Side-chain replacements in a nanobody against a Brevundimonas XRE family transcriptional regulator

Target, the regulator or possibly one domain of it: MNSDREQEGAVGNVTGAQLRAARGLLNMSVSDLSERTGLAINTIRKAEKTNGPAEVTTASARLLVTTLESAGVLFIAADRHGAGVRLESPDQEPLRRRRDKPSA

Starting nanobody: QVQLQESGGGLVQPGGSLRLSCAASGFTGDILNSSWVRQAPGEGREWVSRISGDGAFIYYADSVKGRFTIARDNVKNTLYLLMDSLKSDDTAVYYCARRVRGNFWFGTEKYWGQGTQVTVSS

Modelled complex:
Amino acid sequence: MNSDREQEGAVGNVTGAQLRAARGLLNMSVSDLSERTGLAINTIRKAEKTNGPAEVTTASARLLVTTLESAGVLFIAADRHGAGVRLESPDQEPLRRRRDKPSA
Amino acid sequence: QVQLQESGGGLVQPGGSLRLSCAASGFTGDILNSSWVRQAPGEGREWVSRISGDGAFIYYADSVKGRFTIARDNVKNTLYLLMDSLKSDDTAVYYCARRVRGNFWFGTEKYWGQGTQVTVSS
Repeated sequence: MNSDREQEGAVGNVTGAQLRAARGLLNMSVSDLSERTGLAINTIRKAEKTNGPAEVTTASARLLVTTLESAGVLFIAADRHGAGVRLESPDQEPLRRRRDKPSA
Repeated sequence: QVQLQESGGGLVQPGGSLRLSCAASGFTGDILNSSWVRQAPGEGREWVSRISGDGAFIYYADSVKGRFTIARDNVKNTLYLLMDSLKSDDTAVYYCARRVRGNFWFGTEKYWGQGTQVTVSS
């Protein structure tokens, strides 16, 4: 199996609609996202308020997108179709516990 | 140059255990997640498990929950899959994969290993 490249993912113009949809797919609250990103709840709510480009700094957009991508969301840029999001894997459900490293 | 290399496969009896390893080298971007995917003969690929780069999110396919454990060692740059209570249905080639942030403005990249064979047979 050779290495493959996929051109899915976030660009600087993430939308509030995409952020809300990503949280919906993950069943993640604004409070959960605030805790994971370090961003204030009001910052996230403002970012998600419109359907267009999220009203946040580039640094905040990066934190939001990267956190949601780590949780398994793929951000899809607009083309002939509108922007969207999808889950990277079927049947994903977060496990809160991690196993310790395997033996050396 | 980027490389993922699986090892630890083999022949095992039903109910047995195996530990798969995936050594990574040559990666320069931030790691978003690492995963295991398997493919049985004549079938499509089946997602098995995924762990985020920081370990905060761990996911399993329903077919392996409670029997398999994904883990990583960032010092050794190695991903593991601990497989317990193996069944004949687990027979497959197991691939590791890694998704990284290349350039933030241009999305992500996913890389695959070469695979290691797991055979569960009495």

The site combines a helical surface of the target (Arg36, Arg62 and Glu69 to Ala71), the strand residue Leu74 and an acidic loop running on from Glu88. The nanobody meets it with all three CDRs and some framework, while CDR3 also reaches the target's N-terminal stretch. Numbering is sequential along each chain and follows no antibody scheme. All structures and effects here come from computation, and none is measured.

The starting nanobody serves as the working design, and the first variant gives it histidine in place of Leu32, tyrosine in place of Asn33, aspartate in place of Ile58 and alanine in place of Gly107. Asn33 hydrogen-bonds to target Glu88, Leu32 and Gly107 only graze the target, and Ile58 has no lasting contact. By the model, this variant is far less likely to bind. It cannot be placed reliably, and no single replacement can be blamed.

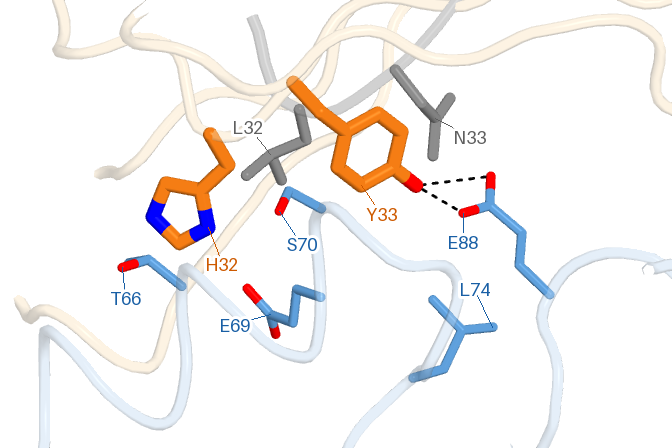
Histidine and tyrosine in place of binder Leu32 and Asn33 (old side chains gray, new orange), with target Thr66, Glu69, Ser70 and Glu88 in blue. Dashes in these pictures mark polar contacts in a single prediction; the text goes by what most predictions agree on, which may be fewer bonds.

Next come threonine in place of Asp30, tyrosine in place of Asp54, leucine in place of Ala56 and proline in place of Glu109. Neither aspartate holds the target, Ala56 skims target Arg36, and Glu109 in CDR3 forms a salt bridge with target Arg5. The set is expected to reduce affinity greatly. No convincing complex emerges, perhaps partly because proline removes the salt bridge and constrains the loop.

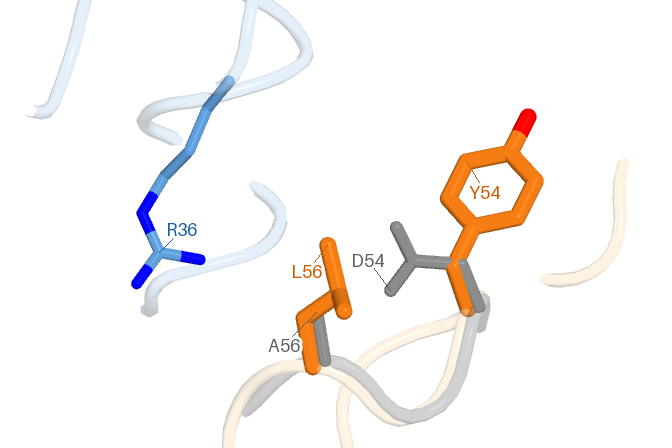
Leucine and tyrosine in place of binder Ala56 and Asp54, overlaid on the earlier pose with target Arg36.

Proline in place of Asp54, alone, changes a CDR2 residue that has no regular partner on the target. The result is a much poorer predicted binder with no settled orientation. Contacts do not explain this, though proline may distort the loop.

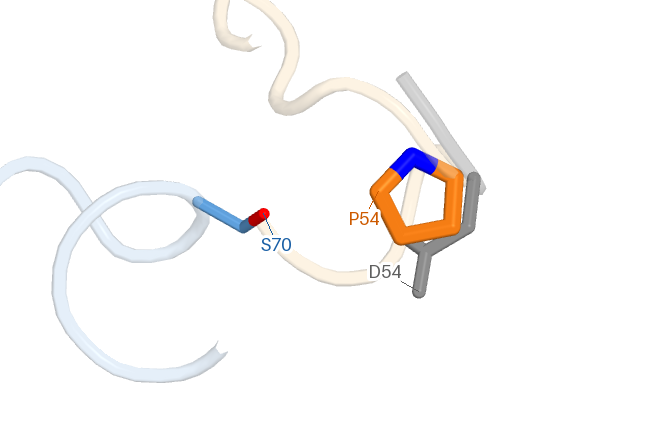
Proline in place of binder Asp54, overlaid on the earlier pose with target Ser70.

Another variant has glutamate in place of both Asp54 and Arg99, valine in place of Trp105 and leucine in place of Tyr111. Arg99 in CDR3 forms salt bridges with target Glu6 and Glu88, Tyr111 touches target Ser3, and the other two lack stable contacts. Binding becomes far less likely, by the model, and the geometry is unresolved. Reversing a charge beside two target glutamates is a plausible contributor.

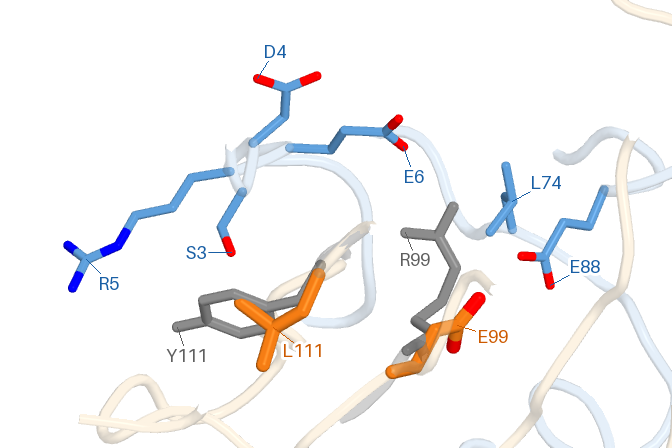
Glutamate and leucine in place of binder Arg99 and Tyr111, overlaid on the earlier pose with target Ser3, Glu6 and Glu88.

In CDR2, arginine goes in place of Ser52, which rests against target Ser70. This is expected to reduce affinity sharply, and the binding arrangement becomes uncertain. The spot against the helix probably has too little room for arginine.

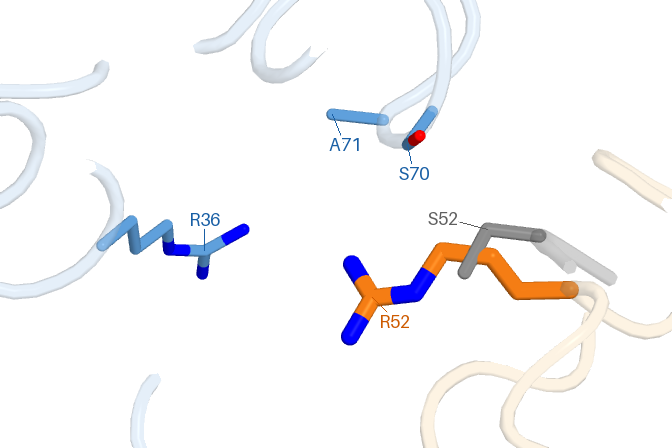
Arginine in place of binder Ser52, with target Arg36, Ser70 and Ala71.

Tyrosine in place of Leu32 is combined with glycine in place of Asn33, lysine in place of Tyr59 and asparagine in place of Phe104. Besides the CDR1 contacts already described, this involves Tyr59's hydrogen bond to the backbone of target Ala71 and Phe104's contact with target Arg62. The combination makes a far poorer predicted binder. It finds no dependable position, possibly because several supports go at once.

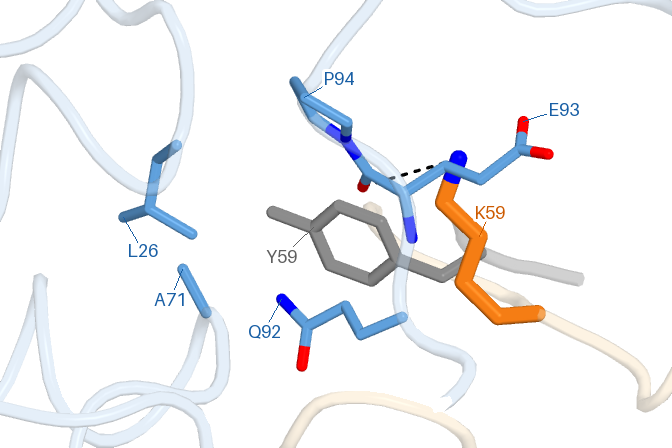
Lysine in place of binder Tyr59, with target Ala71, Gln92 and Glu93.

Aspartate in place of Arg50 alters a CDR2 residue that hydrogen-bonds to target Ser89 and Gln92. The model finds this variant much less likely to bind and gives no trustworthy structure. Aspartate is probably too short for those bonds, and its charge suits the acidic loop poorly.

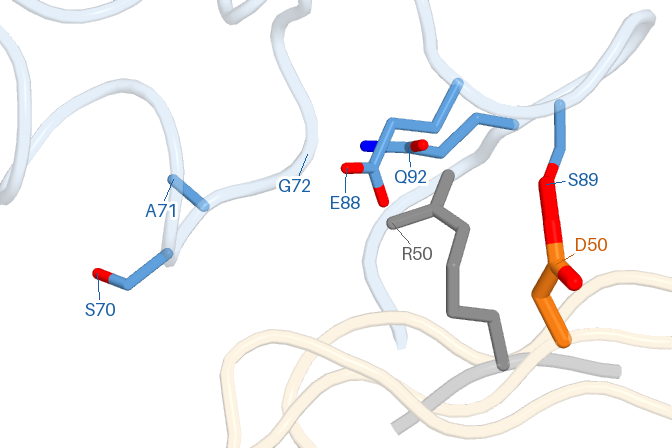
Aspartate in place of binder Arg50, with target Glu88, Ser89 and Gln92.

Threonine goes in place of Ile58, a CDR2 residue that does not engage the target. Expected affinity is about the same, so isoleucine stays. Threonine finds no partner either, but the nanobody shifts. Binder Arg50 gains a salt bridge with target Glu88, while binder Phe57 leaves target Met28 and Ala71 and binder Lys65 loses target Glu93. These changes may offset one another.

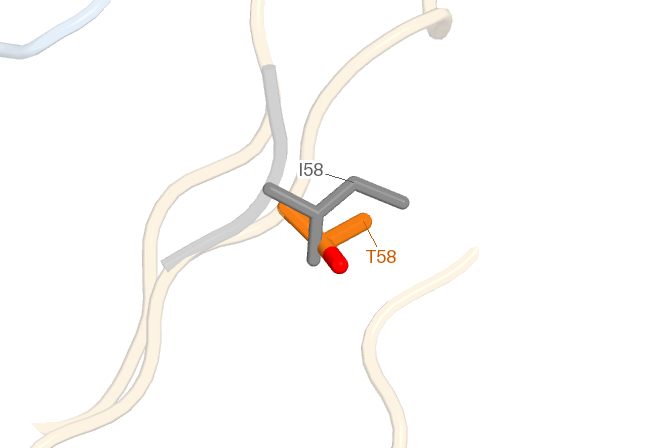
Threonine in place of binder Ile58, the old binder overlaid on the new pose, with no target residue near enough to draw.

Arginine in place of Gly55 adds a long side chain at another CDR2 position without a lasting contact. The variant is about as likely to bind, by the model, and is not kept. The pose moves and binder Trp105 meets target Arg62, but the new arginine stays unpaired, presumably facing solvent.

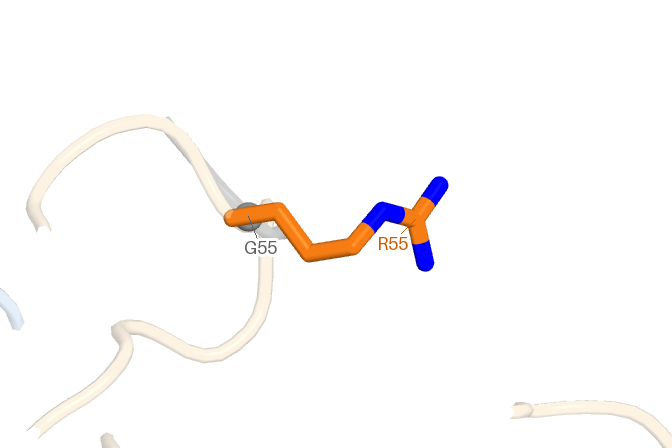
Arginine in place of binder Gly55, the old binder overlaid on the new pose, with no target residue in range.

Asparagine in place of Ile58 revisits that unengaged position. Predicted affinity is essentially unchanged, and so is the working design. As the nanobody shifts, its Arg50 reaches target Gly72, while its Phe57 and Tyr59 lose some packing. Asparagine itself holds nothing, which suggests that position 58 tolerates modest neutral side chains.

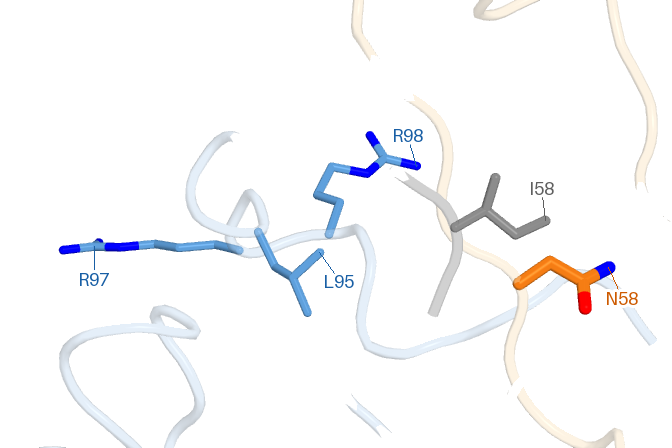
Asparagine in place of binder Ile58, with target Leu95, Arg97 and Arg98.

The next variant carries tyrosine in place of Gly55, phenylalanine in place of Tyr59, alanine in place of Arg99 and leucine in place of Phe106. Gly55 is free and Phe106 just brushes target Gln7, whereas Tyr59 and Arg99 supply the hydrogen bond and salt bridges noted above. Together these are expected to reduce affinity severely. No clear complex forms, plausibly because the tyrosine hydroxyl and the arginine charge both disappear.

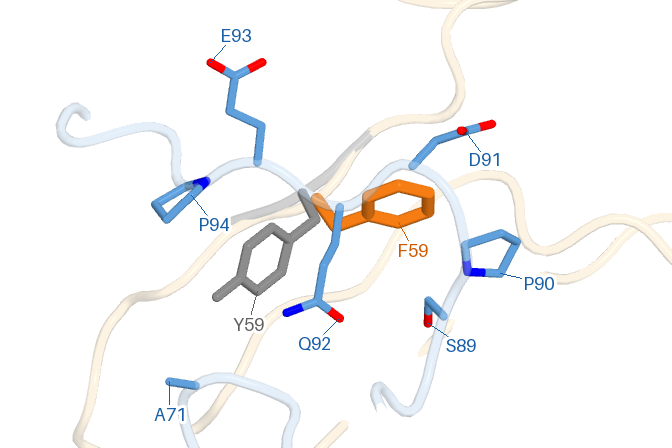
Phenylalanine in place of binder Tyr59, overlaid on the earlier pose with target Ala71, Ser89 and Gln92.

Tyrosine in place of Arg99 isolates the residue that pairs with target Glu6 and Glu88 and lies against Leu74. This is a much poorer predicted binder, with no reliable placement. An aromatic ring apparently cannot stand in for a flexible positive side chain among these acids.

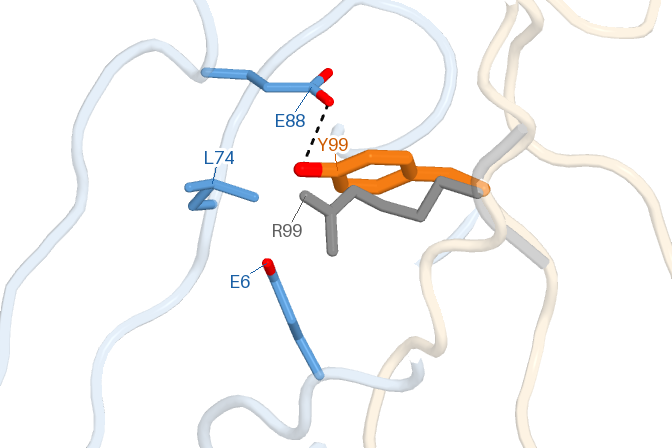
Tyrosine in place of binder Arg99, with target Glu6, Leu74 and Glu88.

Tyrosine in place of Ala56 enlarges a CDR2 residue that scarcely reaches target Arg36. The replacement is expected to enhance affinity, and it joins the working design. The ring lies against Arg36, and binder Asp54 gains a salt bridge to the same arginine. Aromatic rings pair well with arginine's flat charged group, so the tyrosine may also steady it for the aspartate.

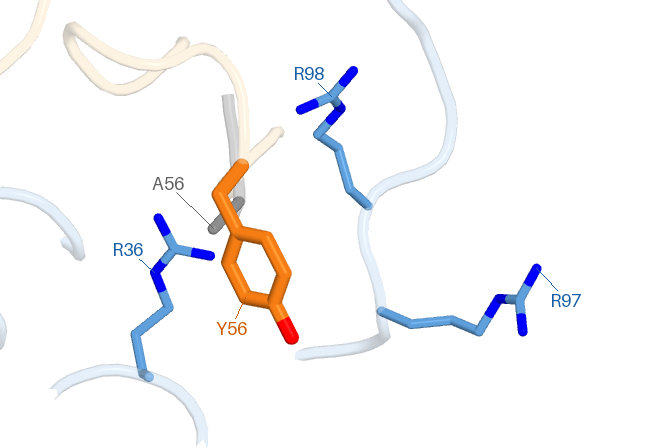
Tyrosine in place of binder Ala56, with target Arg36, Arg97 and Arg98.

On that background, histidine goes in place of Arg99, still paired with target Glu6 and Glu88. The model rates the variant less likely to bind, and arginine stays. Histidine touches and hydrogen-bonds to Glu88 but makes neither salt bridge. Binder Asn33, Phe57 and Thr108 gain contacts, while Tyr59 loses its bond to target Ala71. Being shorter and mostly neutral, histidine probably serves this acidic patch less well.

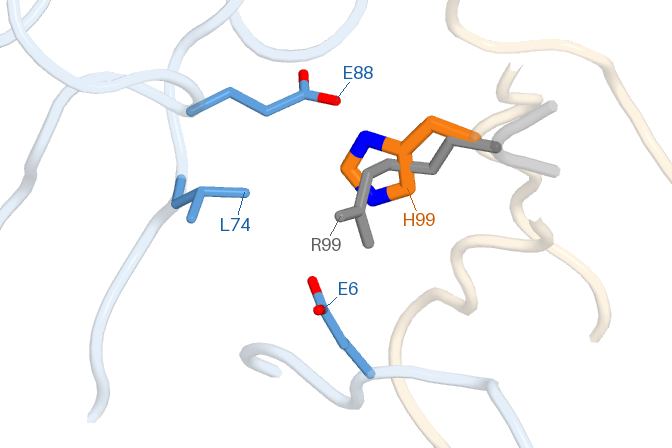
Histidine in place of binder Arg99, with target Glu6, Leu74 and Glu88.

Lysine in place of Asn33 comes with isoleucine in place of Phe57, aspartate in place of Glu109 and serine in place of Tyr111. On the target, Asn33 bonds to Glu88, Phe57 nestles among Met28, Ser70, Ala71 and Leu95, Glu109 pairs with Arg5, and Tyr111 grazes Asn2. A far poorer predicted binder results, without a definite pose. Losing the ring from a largely hydrophobic patch may contribute, though that replacement is not tested alone.

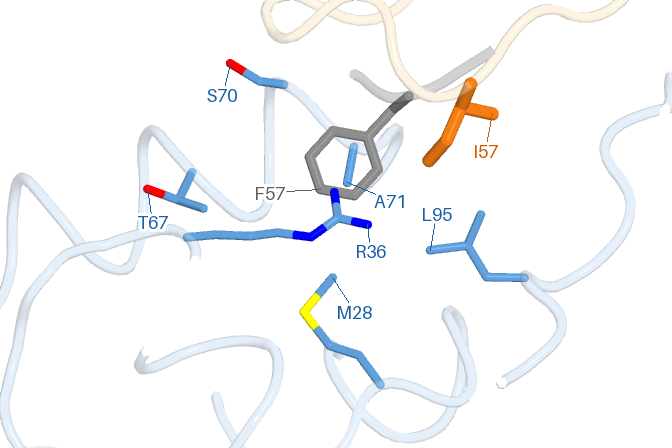
Isoleucine in place of binder Phe57, with target Met28, Ser70, Ala71 and Leu95.

In CDR3, tyrosine goes in place of Lys110, which forms a salt bridge with target Glu88. By the model this variant is more likely to bind, and it becomes the working design. Tyrosine rests on Glu88 and hydrogen-bonds to it, binder Arg50 gains a salt bridge there, and binder Asn33 bonds to the backbone of target Glu69. Binder Arg99 loses some packing and its bridge to target Glu6. The benefit may come from a better arrangement of partners around Glu88.

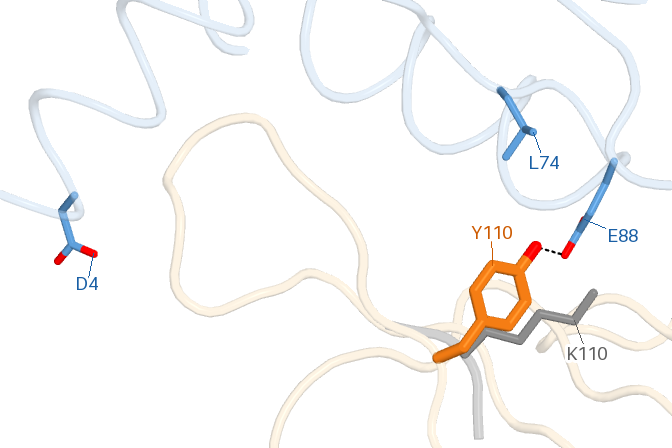
Tyrosine in place of binder Lys110, with target Asp4, Leu74 and Glu88.

Arginine in place of Tyr59 is then tried with threonine in place of Gly102 and leucine in place of both Trp105 and Phe106. Tyr59 now lies against target Ser89 and Gln92, Phe106 touches target Ala10, Trp105 skims that same region, and Gly102 has no partner. This is a better predicted binder, and all four replacements are carried forward. In a shifted pose, Arg59 keeps the Gln92 contact and bonds to the backbone of target Glu93, while the other three make little or no contact. Binder Arg50 bonds to the backbone of target Ala71 and binder Phe104 settles against target Val11 and Arg62, though binder Arg101 and Tyr110 each lose a contact. Positive charge near the acidic loop may help, but so may a reshaped CDR3.

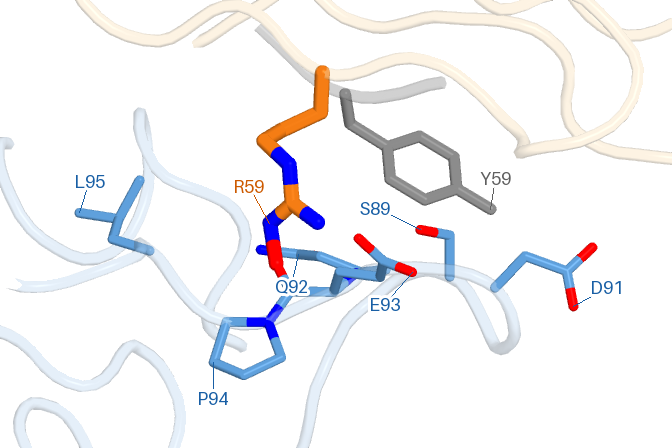
Arginine in place of binder Tyr59, with target Ser89, Asp91, Gln92 and Glu93.

Isoleucine in place of Thr108 changes a CDR3 residue that touches and hydrogen-bonds to target Glu8. It is expected to reduce affinity, so threonine is retained. Isoleucine instead lies against target Glu6, bonding backbone to backbone. Other contacts form with the target's N-terminal stretch, but binder Arg50 loses its bonds to target Glu88 and Gln92, and binder Arg59 leaves Gln92. The new contacts seem not to repay the losses at the acidic loop.

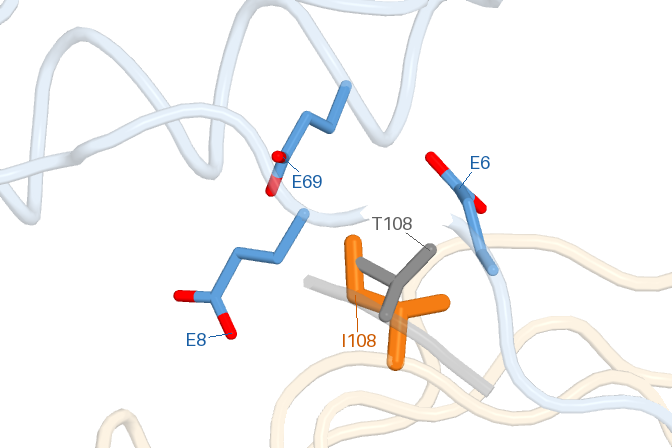
Isoleucine in place of binder Thr108, with target Glu6, Glu8 and Glu69.

A further variant has asparagine in place of Asp30, arginine in place of Leu32, histidine in place of Arg59 and aspartate in place of Phe104. On the target, Asp30 brushes Thr66, Leu32 covers Thr66 and Glu69, Arg59 holds Gln92 and Glu93, and Phe104 meets Val11 and Arg62. The model makes binding far less likely, and the set is dropped. Asp104 does form a salt bridge with Arg62, but the pose shifts, Arg32 keeps only Thr66, His59 hardly reaches the target, and binder Arg50 and Arg99 lose hydrogen bonds. One new charge pair apparently cannot offset such widespread losses.

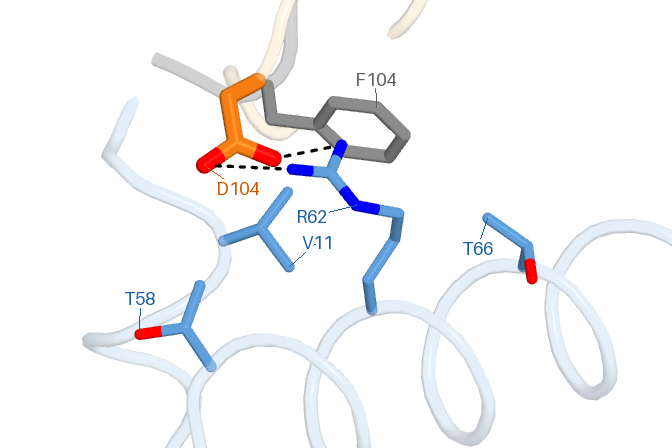
Aspartate in place of binder Phe104, with target Val11, Arg62 and Thr66.

The best design overall carries Tyr56, Arg59, Thr102, Leu105, Leu106 and Tyr110, and is a far better predicted binder than the start: QVQLQESGGGLVQPGGSLRLSCAASGFTGDILNSSWVRQAPGEGREWVSRISGDGYFIRYADSVKGRFTIARDNVKNTLYLLMDSLKSDDTAVYYCARRVRTNFLLGTEYYWGQGTQVTVSS

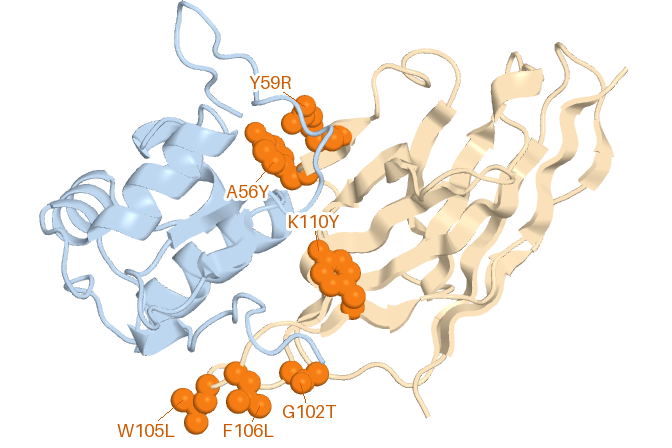
The final complex, target pale blue and binder pale orange, with side chains that differ from the start as orange spheres.

The predictions favor a binder that meets this target's acidic residues with long positive side chains and hydrogen-bond donors. Binder Arg50 engages target Glu88, Ser89 and Gln92, and binder Arg99 ends up bridging target Glu8, Glu69 and Glu88. Single replacements support keeping both. Binder Asn33 and Tyr110 complete the group around Glu88, with tyrosine preferred to lysine at 110, so more positive charge is not always favored. Binder Arg59 fits the same loop, although its support comes only from combined replacements.

Along the helices, the model favors a small residue at binder position 52 and tyrosine at 56, which joins Asp54 against target Arg36. The best design also keeps Phe57 on the target's hydrophobic patch, Phe104 against target Val11 and Arg62, and polar Thr108 beside target Glu8. The predictions argue against aspartate at binder position 50, arginine at 52, proline at 54, aromatic rings at 99 and isoleucine at 108, while the single replacements tried at 55 and 58 make little difference.